The most distinctive feature of this binding site is an aspartate, the only acidic side chain that the starting binder engaged on a patch otherwise made largely of alanine, isoleucine, leucine and tyrosine. The target is a DUF115 domain-containing protein from Actinomycetes; the sequence below may be one domain of it. The binder is a nanobody, a single antibody domain that reaches its target mainly through three loops, CDR1 to CDR3. Residues of both chains are numbered sequentially along the sequences shown.

Target: MEVNDFYWYSRQITDQLAPKISPKYRPIVLASGGAGAWDLAIPILVGALSKEDVVITTAEKDALRELMEFRREPLTYLEQIRTSD

Starting nanobody: EVQLVESGGGLVQPGGSLRLSCAASDYSVSFNVMGWYRQAPGKGREFVAAITRGGRPVYADSVKGRFTISRDNSKNTVYLQMNSLRAEDTAVYYCAALTFGPGFNFYWGQGTQVTVSS

Co-folded model of the target and the binder:
């Protein structure tokens, strides 16, 4: 994954999933993404999805995993997210 | 146990400035994010600003250009410089801190009152 791909995919997945997390986390995720701080937005989005037991698709989880791995972030709480399919 | 202690709140006239501080009680905890939320009477808490360990700031639209967030990692302390204050900035300001590993944890302070009034 190249850096420009990381930015583009981070924006796409954030726009898709941010509506599913609560006002506790959503504003900081959206503000981080708007500032181009995807290294902040993605870990917070993943953490919020995990803490709030939001169910996502396998494709969405795989996209998040790739983004977290690009940043070399821990995957522990990502792997706890349940999938709908 | 991690405790976040805010200071610097008070009463100020419209157009004035205040500087808030928040210190964490345990220097052994390294927060990925520190920041500020606020809660006006009868409303929910709203995001104000956050800053990463590396110093990258993020702001709510309502405060951009007026507020500046900064942090001192050696003191586990975050600051909020609030300029051009307006009546709608009146709220209890809560320090917040966030860790990403080994778990995802969100910590709150007890709050400090900011009142903008003639």
């Amino acid at each position: 994954m190249e850096v420009n791909d990381f930015y583009w995919y981070s924006r796409q997945i954030t726009d898709q999933l941010a509506p599913k997390i609560s006002p506790k986390y959503r504003p900081i995720v959206l503000a981080s993404g708007g500032a181009g701080a995807w290294d902040l937005a993605i870990p917070i989005l993943v953490g919020a999805l995990s803490k709030e037991d939001v169910v996502i698709t396998t494709a969405e989880k795989d996209a998040l995993r790739e983004l977290m791995e690009f940043r070399r972030e821990p995957l522990t709480y990502l792997e706890q997210i349940r999938t709908s399919d | 146990e991690v405790q976040l202690v805010e200071s610097g709140g008070g009463l100020v006239q419209p157009g004035g400035s205040l500087r808030l501080s928040c210190a964490a009680s345990d220097y052994s905890v390294s927060f990925n994010v520190m920041g500020w939320y606020r809660q006006a009477p009868g409303k929910g808490r709203e995001f104000v600003a956050a800053i990463t360990r590396g110093g990258r700031p993020v702001y709510a639209d309502s405060v951009k250009g007026r507020f500046t967030i900064s942090r001192d990692n050696s003191k586990n302390t975050v600051y909020l410089q609030m300029n051009s204050l307006r009546a709608e900035d009146t709220a209890v300001y809560y320090c917040a801190a966030l860790t990403f590993g080994p778990g995802f944890n969100f910590y709150w302070g007890q709050g400090t009152q900011v009142t903008v009034s003639s």

The aspartate is Asp39, and the binder's Arg56, in CDR2, formed a salt bridge with it while packing on Ala37. Around that pair the contacts were mostly hydrophobic. Val33 in CDR1 and Thr52 in CDR2 lay against the target's Leu40, while Ala50 and Val58 in CDR2 met Ile28 and the Ala31/Ser32 stretch. CDR3 supplied Leu98, Phe100, Phe104 and Phe106, which covered Ile44 and its surroundings out to Lys24 and Tyr25. Two framework residues, Tyr37 and Phe47, completed the surface.

All structures and outcomes here are computed, not measured, so every effect on binding is a prediction. At each step, one or two edits were made to the incumbent, the best-ranked design up to that point, and were kept only if the result ranked better.

## Step 1: p.Val58Tyr/p.Tyr59Trp

Both edits fell in CDR2. Val58 packed on the target's Ala31 and Ser32, and its neighbor Tyr59 made only slight contact with Ala31. The pair scored level with the incumbent, which therefore stayed unchanged. Tyr58 held Ala31 and Ser32 and added Ala35 and Leu40, but Trp59 found no lasting contact. Elsewhere, Phe100 gained Leu40, while Phe47 lost Ala31, Ala50 lost Ile28 and Thr52 lost Leu40. The larger Tyr58 probably gained surface at its neighbors' expense.

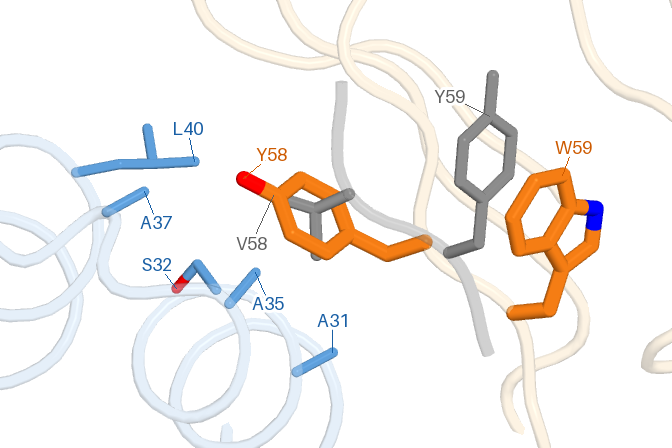
Close-up of p.Val58Tyr/p.Tyr59Trp near the target's Ala31, Ser32, Ala35, Ala37 and Leu40, with old side chains in gray, new ones in orange and target residues in blue. Only one of the repeated predictions is pictured each time, with dashes for its possible hydrogen bonds; the text follows the consensus of the predictions, so the two can differ.

## Step 2: p.Leu98Arg/p.Pro102Leu

Here both edits were in CDR3. Leu98 packed on the target's Ile44, and Pro102 lightly met Thr76. The double variant ranked far worse, and the incumbent stood. Neither new side chain could be placed reliably in the model, so there are no new contacts to compare. A charged arginine is a poor chemical match for Ile44, which may have contributed, but this step cannot separate the two edits.

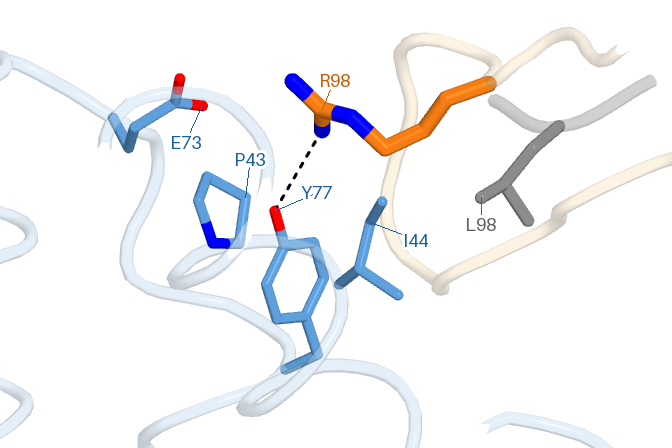
Close-up of p.Leu98Arg with the target's Pro43, Ile44, Glu73 and Tyr77.

## Step 3: p.Phe104Val

Phe104, in CDR3, had the widest reach of any binder residue. Its ring packed on the target's Tyr25, Ile44, Gly47, Lys51 and Tyr77, and its backbone hydrogen-bonded to Lys51. Valine in its place was computed to be strongly unfavorable, and the edit was dropped. The model gave no dependable position for Val104. Valine is smaller and lacks an aromatic ring, so it probably could not cover the same surface.

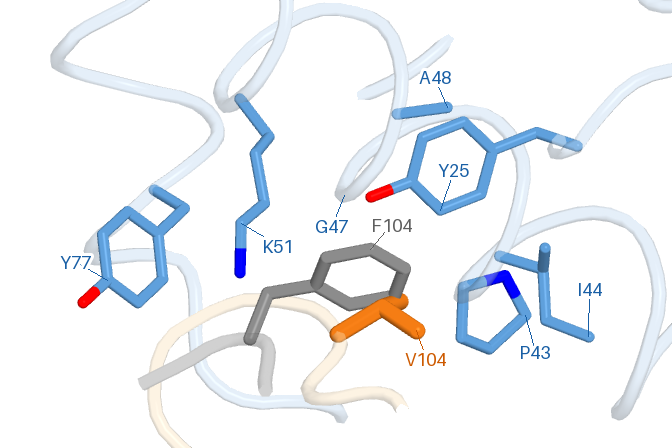
Close-up of p.Phe104Val with the target's Tyr25, Pro43, Ile44, Gly47, Ala48, Lys51 and Tyr77.

## Step 4: p.Val33Ile

Val33, in CDR1, packed on the target's Leu40. Lengthening it to isoleucine brought no predicted change of note, so valine remained. Ile33 packed on Ile28 and Ile44 instead of Leu40, and the backbone of Phe104 gained a hydrogen bond to Tyr77. One hydrophobic contact seems to have been exchanged for others of similar worth.

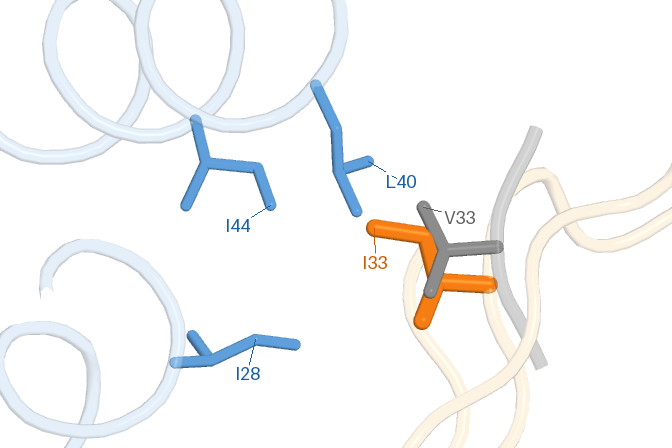
Close-up of p.Val33Ile with the target's Ile28, Leu40 and Ile44.

## Step 5: p.Phe106Ser

Phe106, near the end of CDR3, packed on the target's Lys24 and Tyr25. With serine there, the design scored below the incumbent, a plain predicted loss, and phenylalanine was retained. Ser106 had no well-defined modelled placement. Being small and polar, it likely could not replace the packing of an aromatic ring.

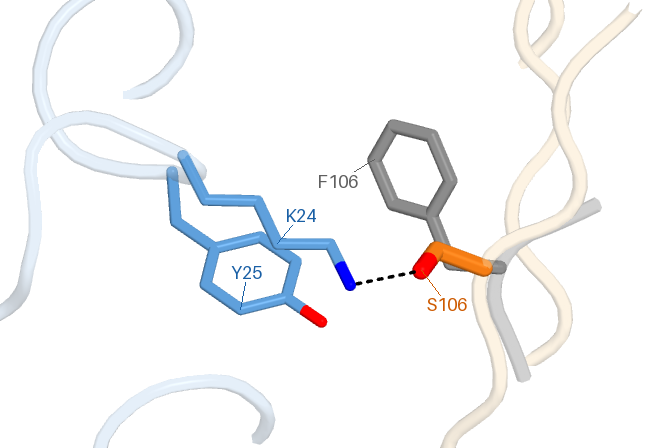
Close-up of p.Phe106Ser with the target's Lys24 and Tyr25.

## Step 6: p.Pro102Gly

Pro102, in CDR3, made a marginal contact with the target's Thr76. Its replacement by glycine ranked about even with the incumbent and was not carried forward. Gly102 touched Tyr77 just as lightly. With so little contact before or after, the side chain at this position probably contributed little.

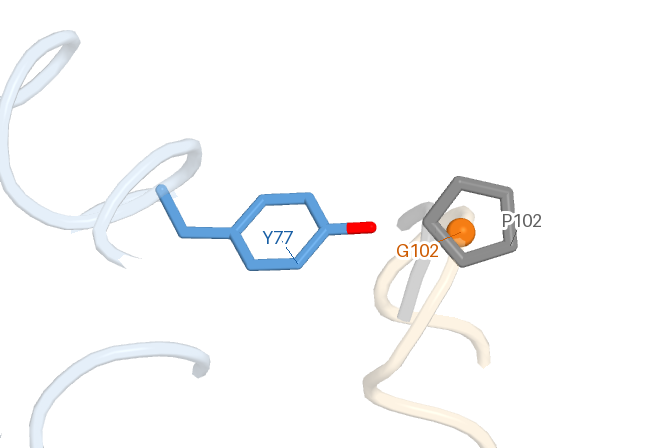
Close-up of p.Pro102Gly beside the target's Tyr77.

## Step 7: p.Gly103Ser

Gly103 sat in CDR3 next to Phe104 and had no lasting contact with the target. Serine at this position ranked better than the incumbent and became part of it. The backbone of Ser103 now hydrogen-bonded to the target's Tyr77. Since the bond came from the backbone, the serine side chain may have helped indirectly, by making the loop less flexible than glycine allows.

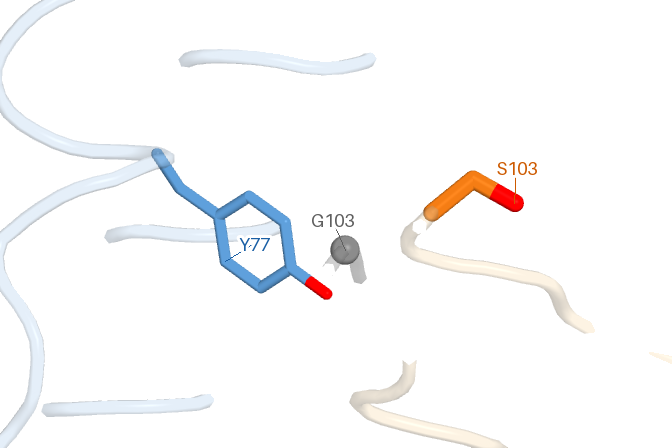
Close-up of p.Gly103Ser beside the target's Tyr77.

## Step 8: p.Phe100Thr

In the new incumbent, Phe100 of CDR3 packed on the target's Ile44, and its backbone hydrogen-bonded to Tyr77. Threonine left the predicted ranking essentially where it was, and phenylalanine stayed. Thr100 made only light contact with Pro43 and Ile44. The backbone bond from Gly101 to Tyr77 disappeared, while one from Phe104 to Tyr77 appeared. That new bond may have helped offset the packing lost with the ring.

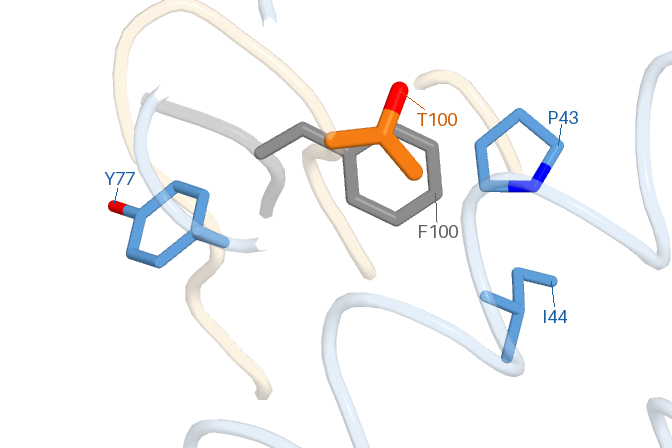
Close-up of p.Phe100Thr with the target's Pro43, Ile44 and Tyr77.

## Step 9: p.Val33Ile/p.Pro102Val

Val33 in CDR1 lightly touched the target's Ile28, Leu40 and Ile44, and Pro102 in CDR3 grazed Tyr77. Together the edits scored neither clearly above nor clearly below the incumbent, which was kept. Ile33 packed more fully on the same three residues, and Val102 made slight contact with Pro74, Thr76 and Tyr77. The added contacts brought no clear predicted gain, and the model does not show why.

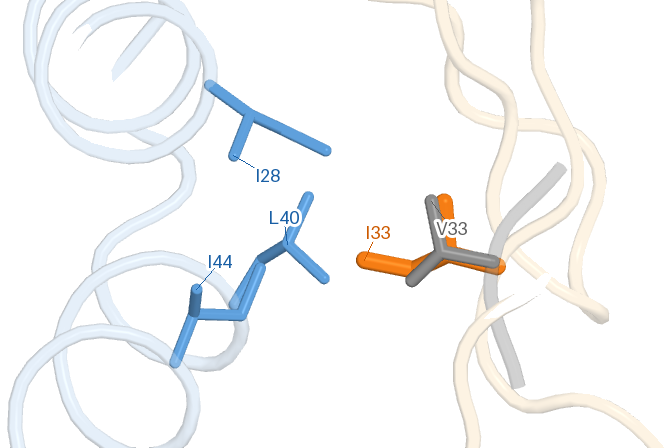
Close-up of p.Val33Ile with the target's Ile28, Leu40 and Ile44.

## Step 10: p.Gly101Leu/p.Phe104Leu

Both edits were in CDR3. The backbone of Gly101 hydrogen-bonded to the target's Tyr77, while Phe104 packed on Tyr25, Ile44, Gly47, Ala48, Lys51 and Tyr77 and kept its backbone bond to Lys51. A large predicted loss followed, and neither edit was adopted. Leu101 packed on Tyr77, and the backbone of Pro102 took up a bond to that residue. Leu104 kept the Lys51 backbone bond and its packing on Tyr25, Gly47 and Ala48, but no longer packed on Ile44, Lys51 or Tyr77. Losing the aromatic ring is a plausible cause, though Leu101 may share it.

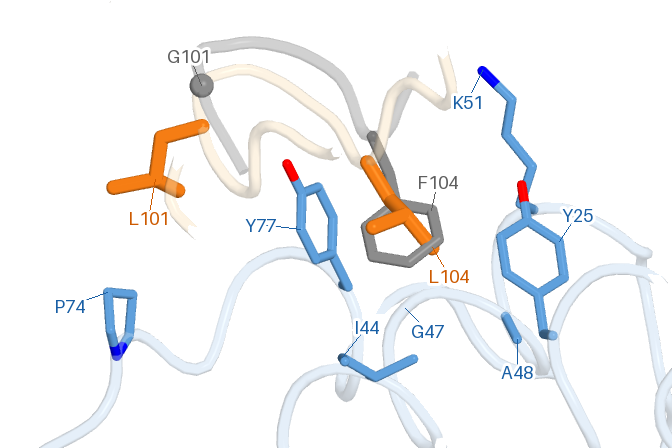
Close-up of p.Gly101Leu/p.Phe104Leu with the target's Tyr25, Ile44, Gly47, Ala48, Lys51, Pro74 and Tyr77.

## Step 11: p.Leu98Asn

Leu98, in CDR3, packed on the target's Ile44. Asparagine was computed to be highly unfavorable here, and leucine remained in the incumbent. Asn98 held no lasting contact, and the whole modelled pose shifted. Tyr37 gave up its side-chain hydrogen bond to the backbone of Lys24 and packed on Ile28; Phe47 exchanged Pro27 and Ile28 for Ala35; Val58 gained Ala37. A polar side chain probably suits the hydrophobic surface of Ile44 poorly.

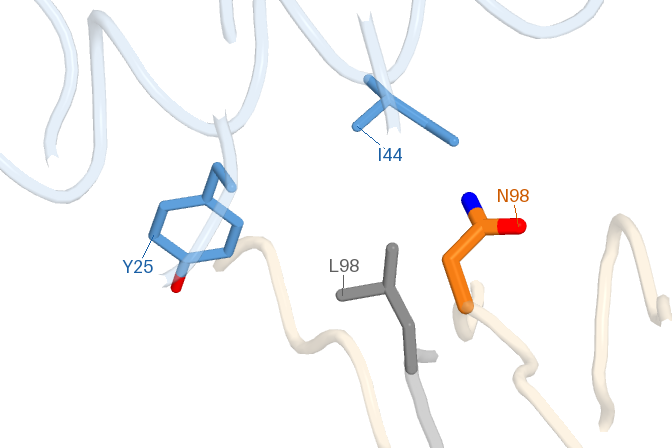
Close-up of p.Leu98Asn with the target's Tyr25 and Ile44.

## Step 12: p.Val33Ile/p.Phe106Ile

Val33 in CDR1 had light contact with the target's Ile28, Leu40 and Ile44, while Phe106 in CDR3 packed on Lys24 and Tyr25. The combination ranked worse, and the incumbent went on unaltered. Ile33 packed on Leu40, and Ile106 on Tyr25 and Ile28, no longer on Lys24. Tyr37 lost its bond to the Lys24 backbone but packed on Ile28, Ala50 lost Ile28, and Thr52 lost Leu40 as Val58 gained it. Arg56 also came close to the target's Arg71, a like charge. Because p.Val33Ile alone had made no clear difference in the starting design, the loss of the Phe106 ring is the likelier cause.

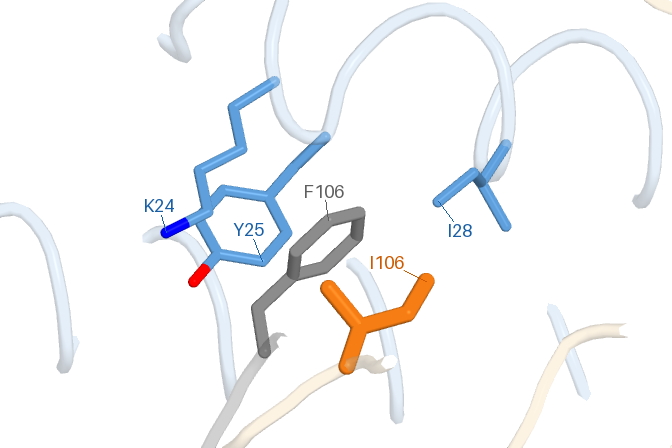
Close-up of p.Phe106Ile with the target's Lys24, Tyr25 and Ile28.

## Step 13: p.Phe104Glu

Phe104 still packed on the target's Tyr25, Ile44, Gly47, Ala48, Lys51 and Tyr77, with its backbone bonded to Lys51. Glutamate ranked far below it and was rejected. Glu104 kept only a faint contact with Lys51, and the backbone bond from Ser103 to Tyr77 was gone. Although glutamate and lysine carry opposite charges, a charged side chain probably could not replace such broad hydrophobic packing.

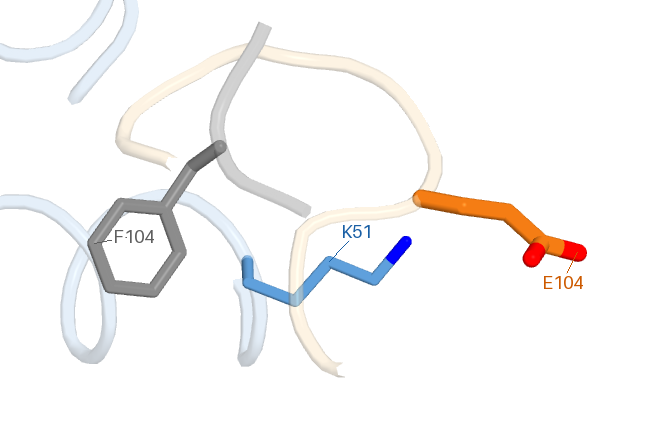
Close-up of p.Phe104Glu near the target's Lys51, with the old binder laid onto the new pose.

## Step 14: p.Phe104His

The same CDR3 phenylalanine, with the same contacts, was replaced by histidine. Again there was a large predicted loss, and the incumbent held. His104 still packed on the target's Tyr25, Gly47, Lys51 and Tyr77, and its backbone bonded to both Lys51 and Tyr77, but packing on Ile44 and Ala48 was lost. Histidine's more polar ring may be less at home here, though the contacts alone do not account for so large a drop.

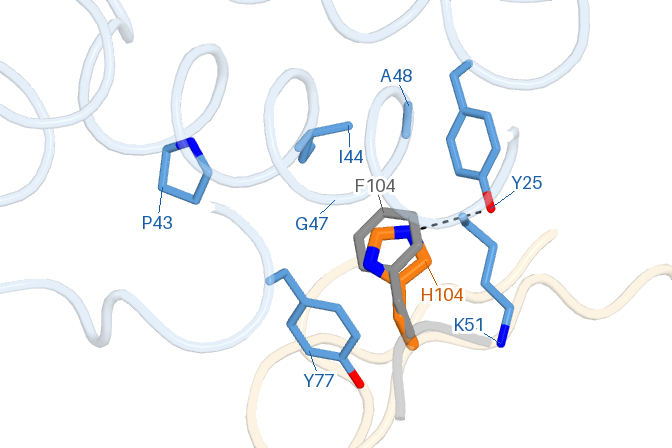
Close-up of p.Phe104His with the target's Tyr25, Pro43, Ile44, Gly47, Ala48, Lys51 and Tyr77.

## Step 15: p.Pro102His/p.Phe104Val

In CDR3, Pro102 brushed the target's Tyr77, while Phe104 made its broad set of contacts and its backbone bond to Lys51. This pair, too, scored far below the incumbent and was set aside. The model placed neither new side chain with confidence. The smaller Val104 is a sufficient suspect, since valine alone had been similarly unfavorable in the starting design; what His102 added is unknown.

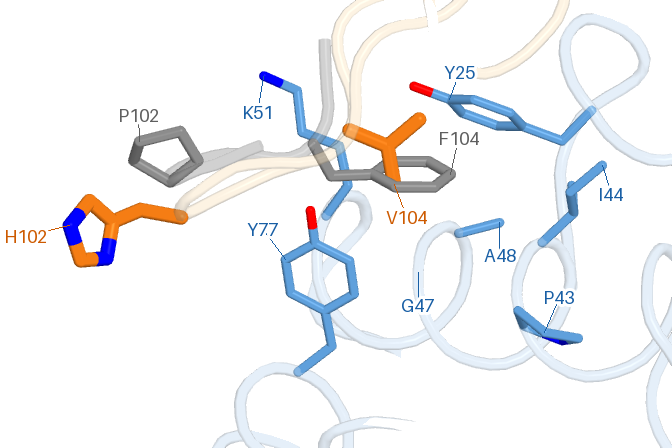
Close-up of p.Pro102His/p.Phe104Val with the target's Tyr25, Pro43, Ile44, Gly47, Ala48, Lys51 and Tyr77.

## Step 16: p.Thr52Ser

Thr52, in CDR2, packed on the target's Leu40. Serine in its place gave a predicted gain, and the edited design became the incumbent. Ser52 touched Leu40 only lightly; Tyr37 gained packing on Ile28, whereas Ala50 lost it. These contacts do not explain the improvement.

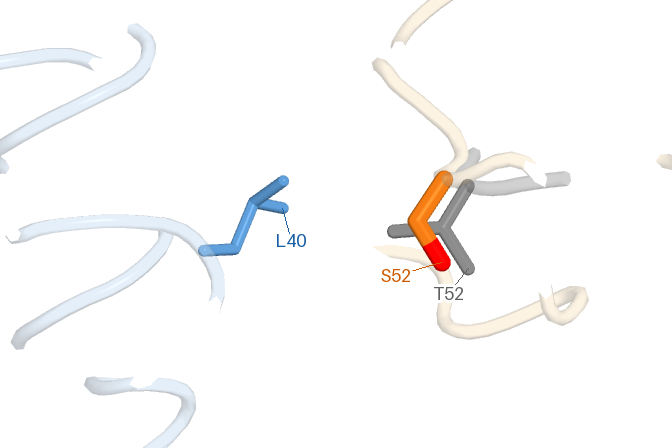
Close-up of p.Thr52Ser beside the target's Leu40.

## Step 17: p.Arg56Lys/p.Tyr59Ile

Arg56, in CDR2, packed on the target's Ala37 and paired with Asp39, while nearby Tyr59 made slight contact with Ala31. The double variant ranked worse, so both original residues stayed. Lys56 preserved the packing and the salt bridge, as its positive charge would allow, but Ile59 had no lasting contact. Ala50 gained Ile28, Tyr37 lost it, and the framework's Trp108 lost its packing on Lys24. Which edit caused the decline is unresolved.

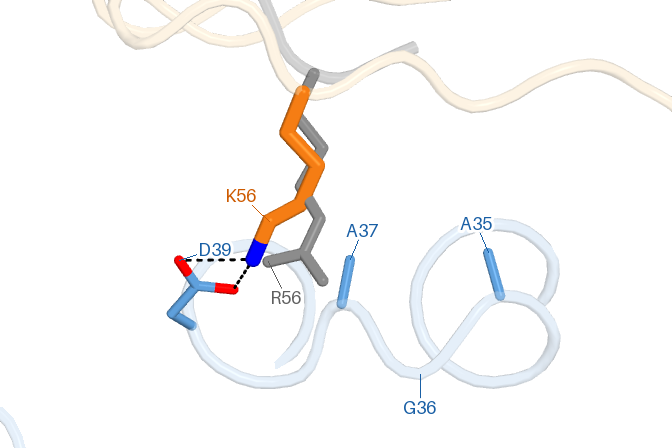
Close-up of p.Arg56Lys with the target's Ala35, Gly36, Ala37 and Asp39.

## Step 18: p.Phe100Trp/p.Pro102Ser

Both edits were in CDR3. Phe100 packed on the target's Pro43, Ile44 and Tyr77, and Pro102 lightly touched Tyr77. The pair scored above the incumbent and replaced it. Trp100 kept all three contacts, added Leu40 and formed a hydrogen bond to Glu73; Ser102 only grazed Thr76. Val33 and Ser52 now packed on Leu40 and Ala50 on Ile28, while Tyr37 lost Ile28 and the backbone bonds from Gly101 and Ser103 to Tyr77 vanished. Tryptophan's larger aromatic surface is the likelier source of the gain, but the edits were not tested apart.

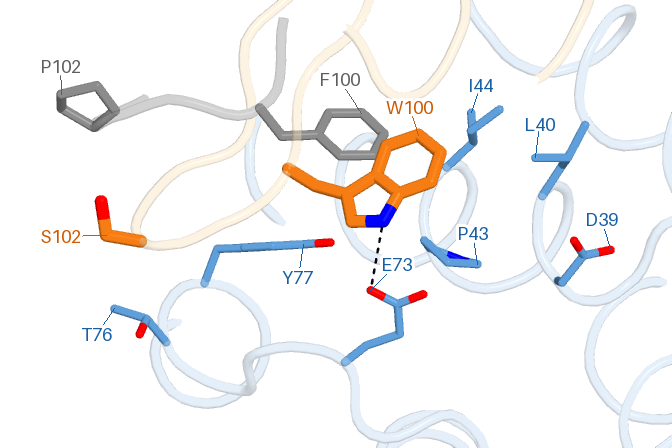
Close-up of p.Phe100Trp/p.Pro102Ser with the target's Asp39, Leu40, Pro43, Ile44, Glu73, Thr76 and Tyr77.

## The best design

The last incumbent was the best overall. It carried p.Thr52Ser, p.Phe100Trp, p.Pro102Ser and p.Gly103Ser, and was computed to rank far better than the starting nanobody.

Final nanobody: EVQLVESGGGLVQPGGSLRLSCAASDYSVSFNVMGWYRQAPGKGREFVAAISRGGRPVYADSVKGRFTISRDNSKNTVYLQMNSLRAEDTAVYYCAALTWGSSFNFYWGQGTQVTVSS

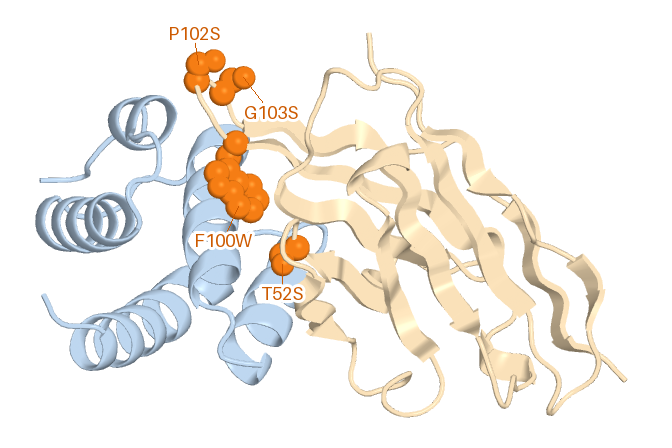
The whole final complex, with the target in pale blue, the binder in pale orange and the side chains that differ from the start as orange spheres.

## What this target wants from a binder

The predictions favor a large, aromatic, hydrophobic anchor at binder position 104, set among the target's Tyr25, Ile44, Gly47, Lys51 and Tyr77. Phenylalanine outranked valine, glutamate and histidine there, each tested alone, and leucine fared no better in a pair. Position 98 calls for a hydrophobic side chain against Ile44: asparagine alone was strongly unfavorable, and arginine failed alongside a second edit. Position 106 favors an aromatic ring over Lys24 and Tyr25. Serine was a plain loss, and isoleucine accompanied one.

Position 100 is more forgiving. Threonine roughly matched phenylalanine, while tryptophan, which reached Leu40 and Glu73, came with a gain shared with p.Pro102Ser. Serine was favored at 103 and 52, each on its own evidence, though the contacts leave the second unexplained. At 33, valine and isoleucine were nearly interchangeable, and position 102 tolerated glycine. Arg56 is worth keeping for its pairing with Asp39, but the case against lysine is clouded by the edit made with it.

What the predictions advise against is placing polar or charged groups at 98 or 104, or giving up the aromatic rings at 104 and 106. They also caution against judging an edit by its contact list alone: some edits added contacts without a gain, and one improved the ranking while loosening its own.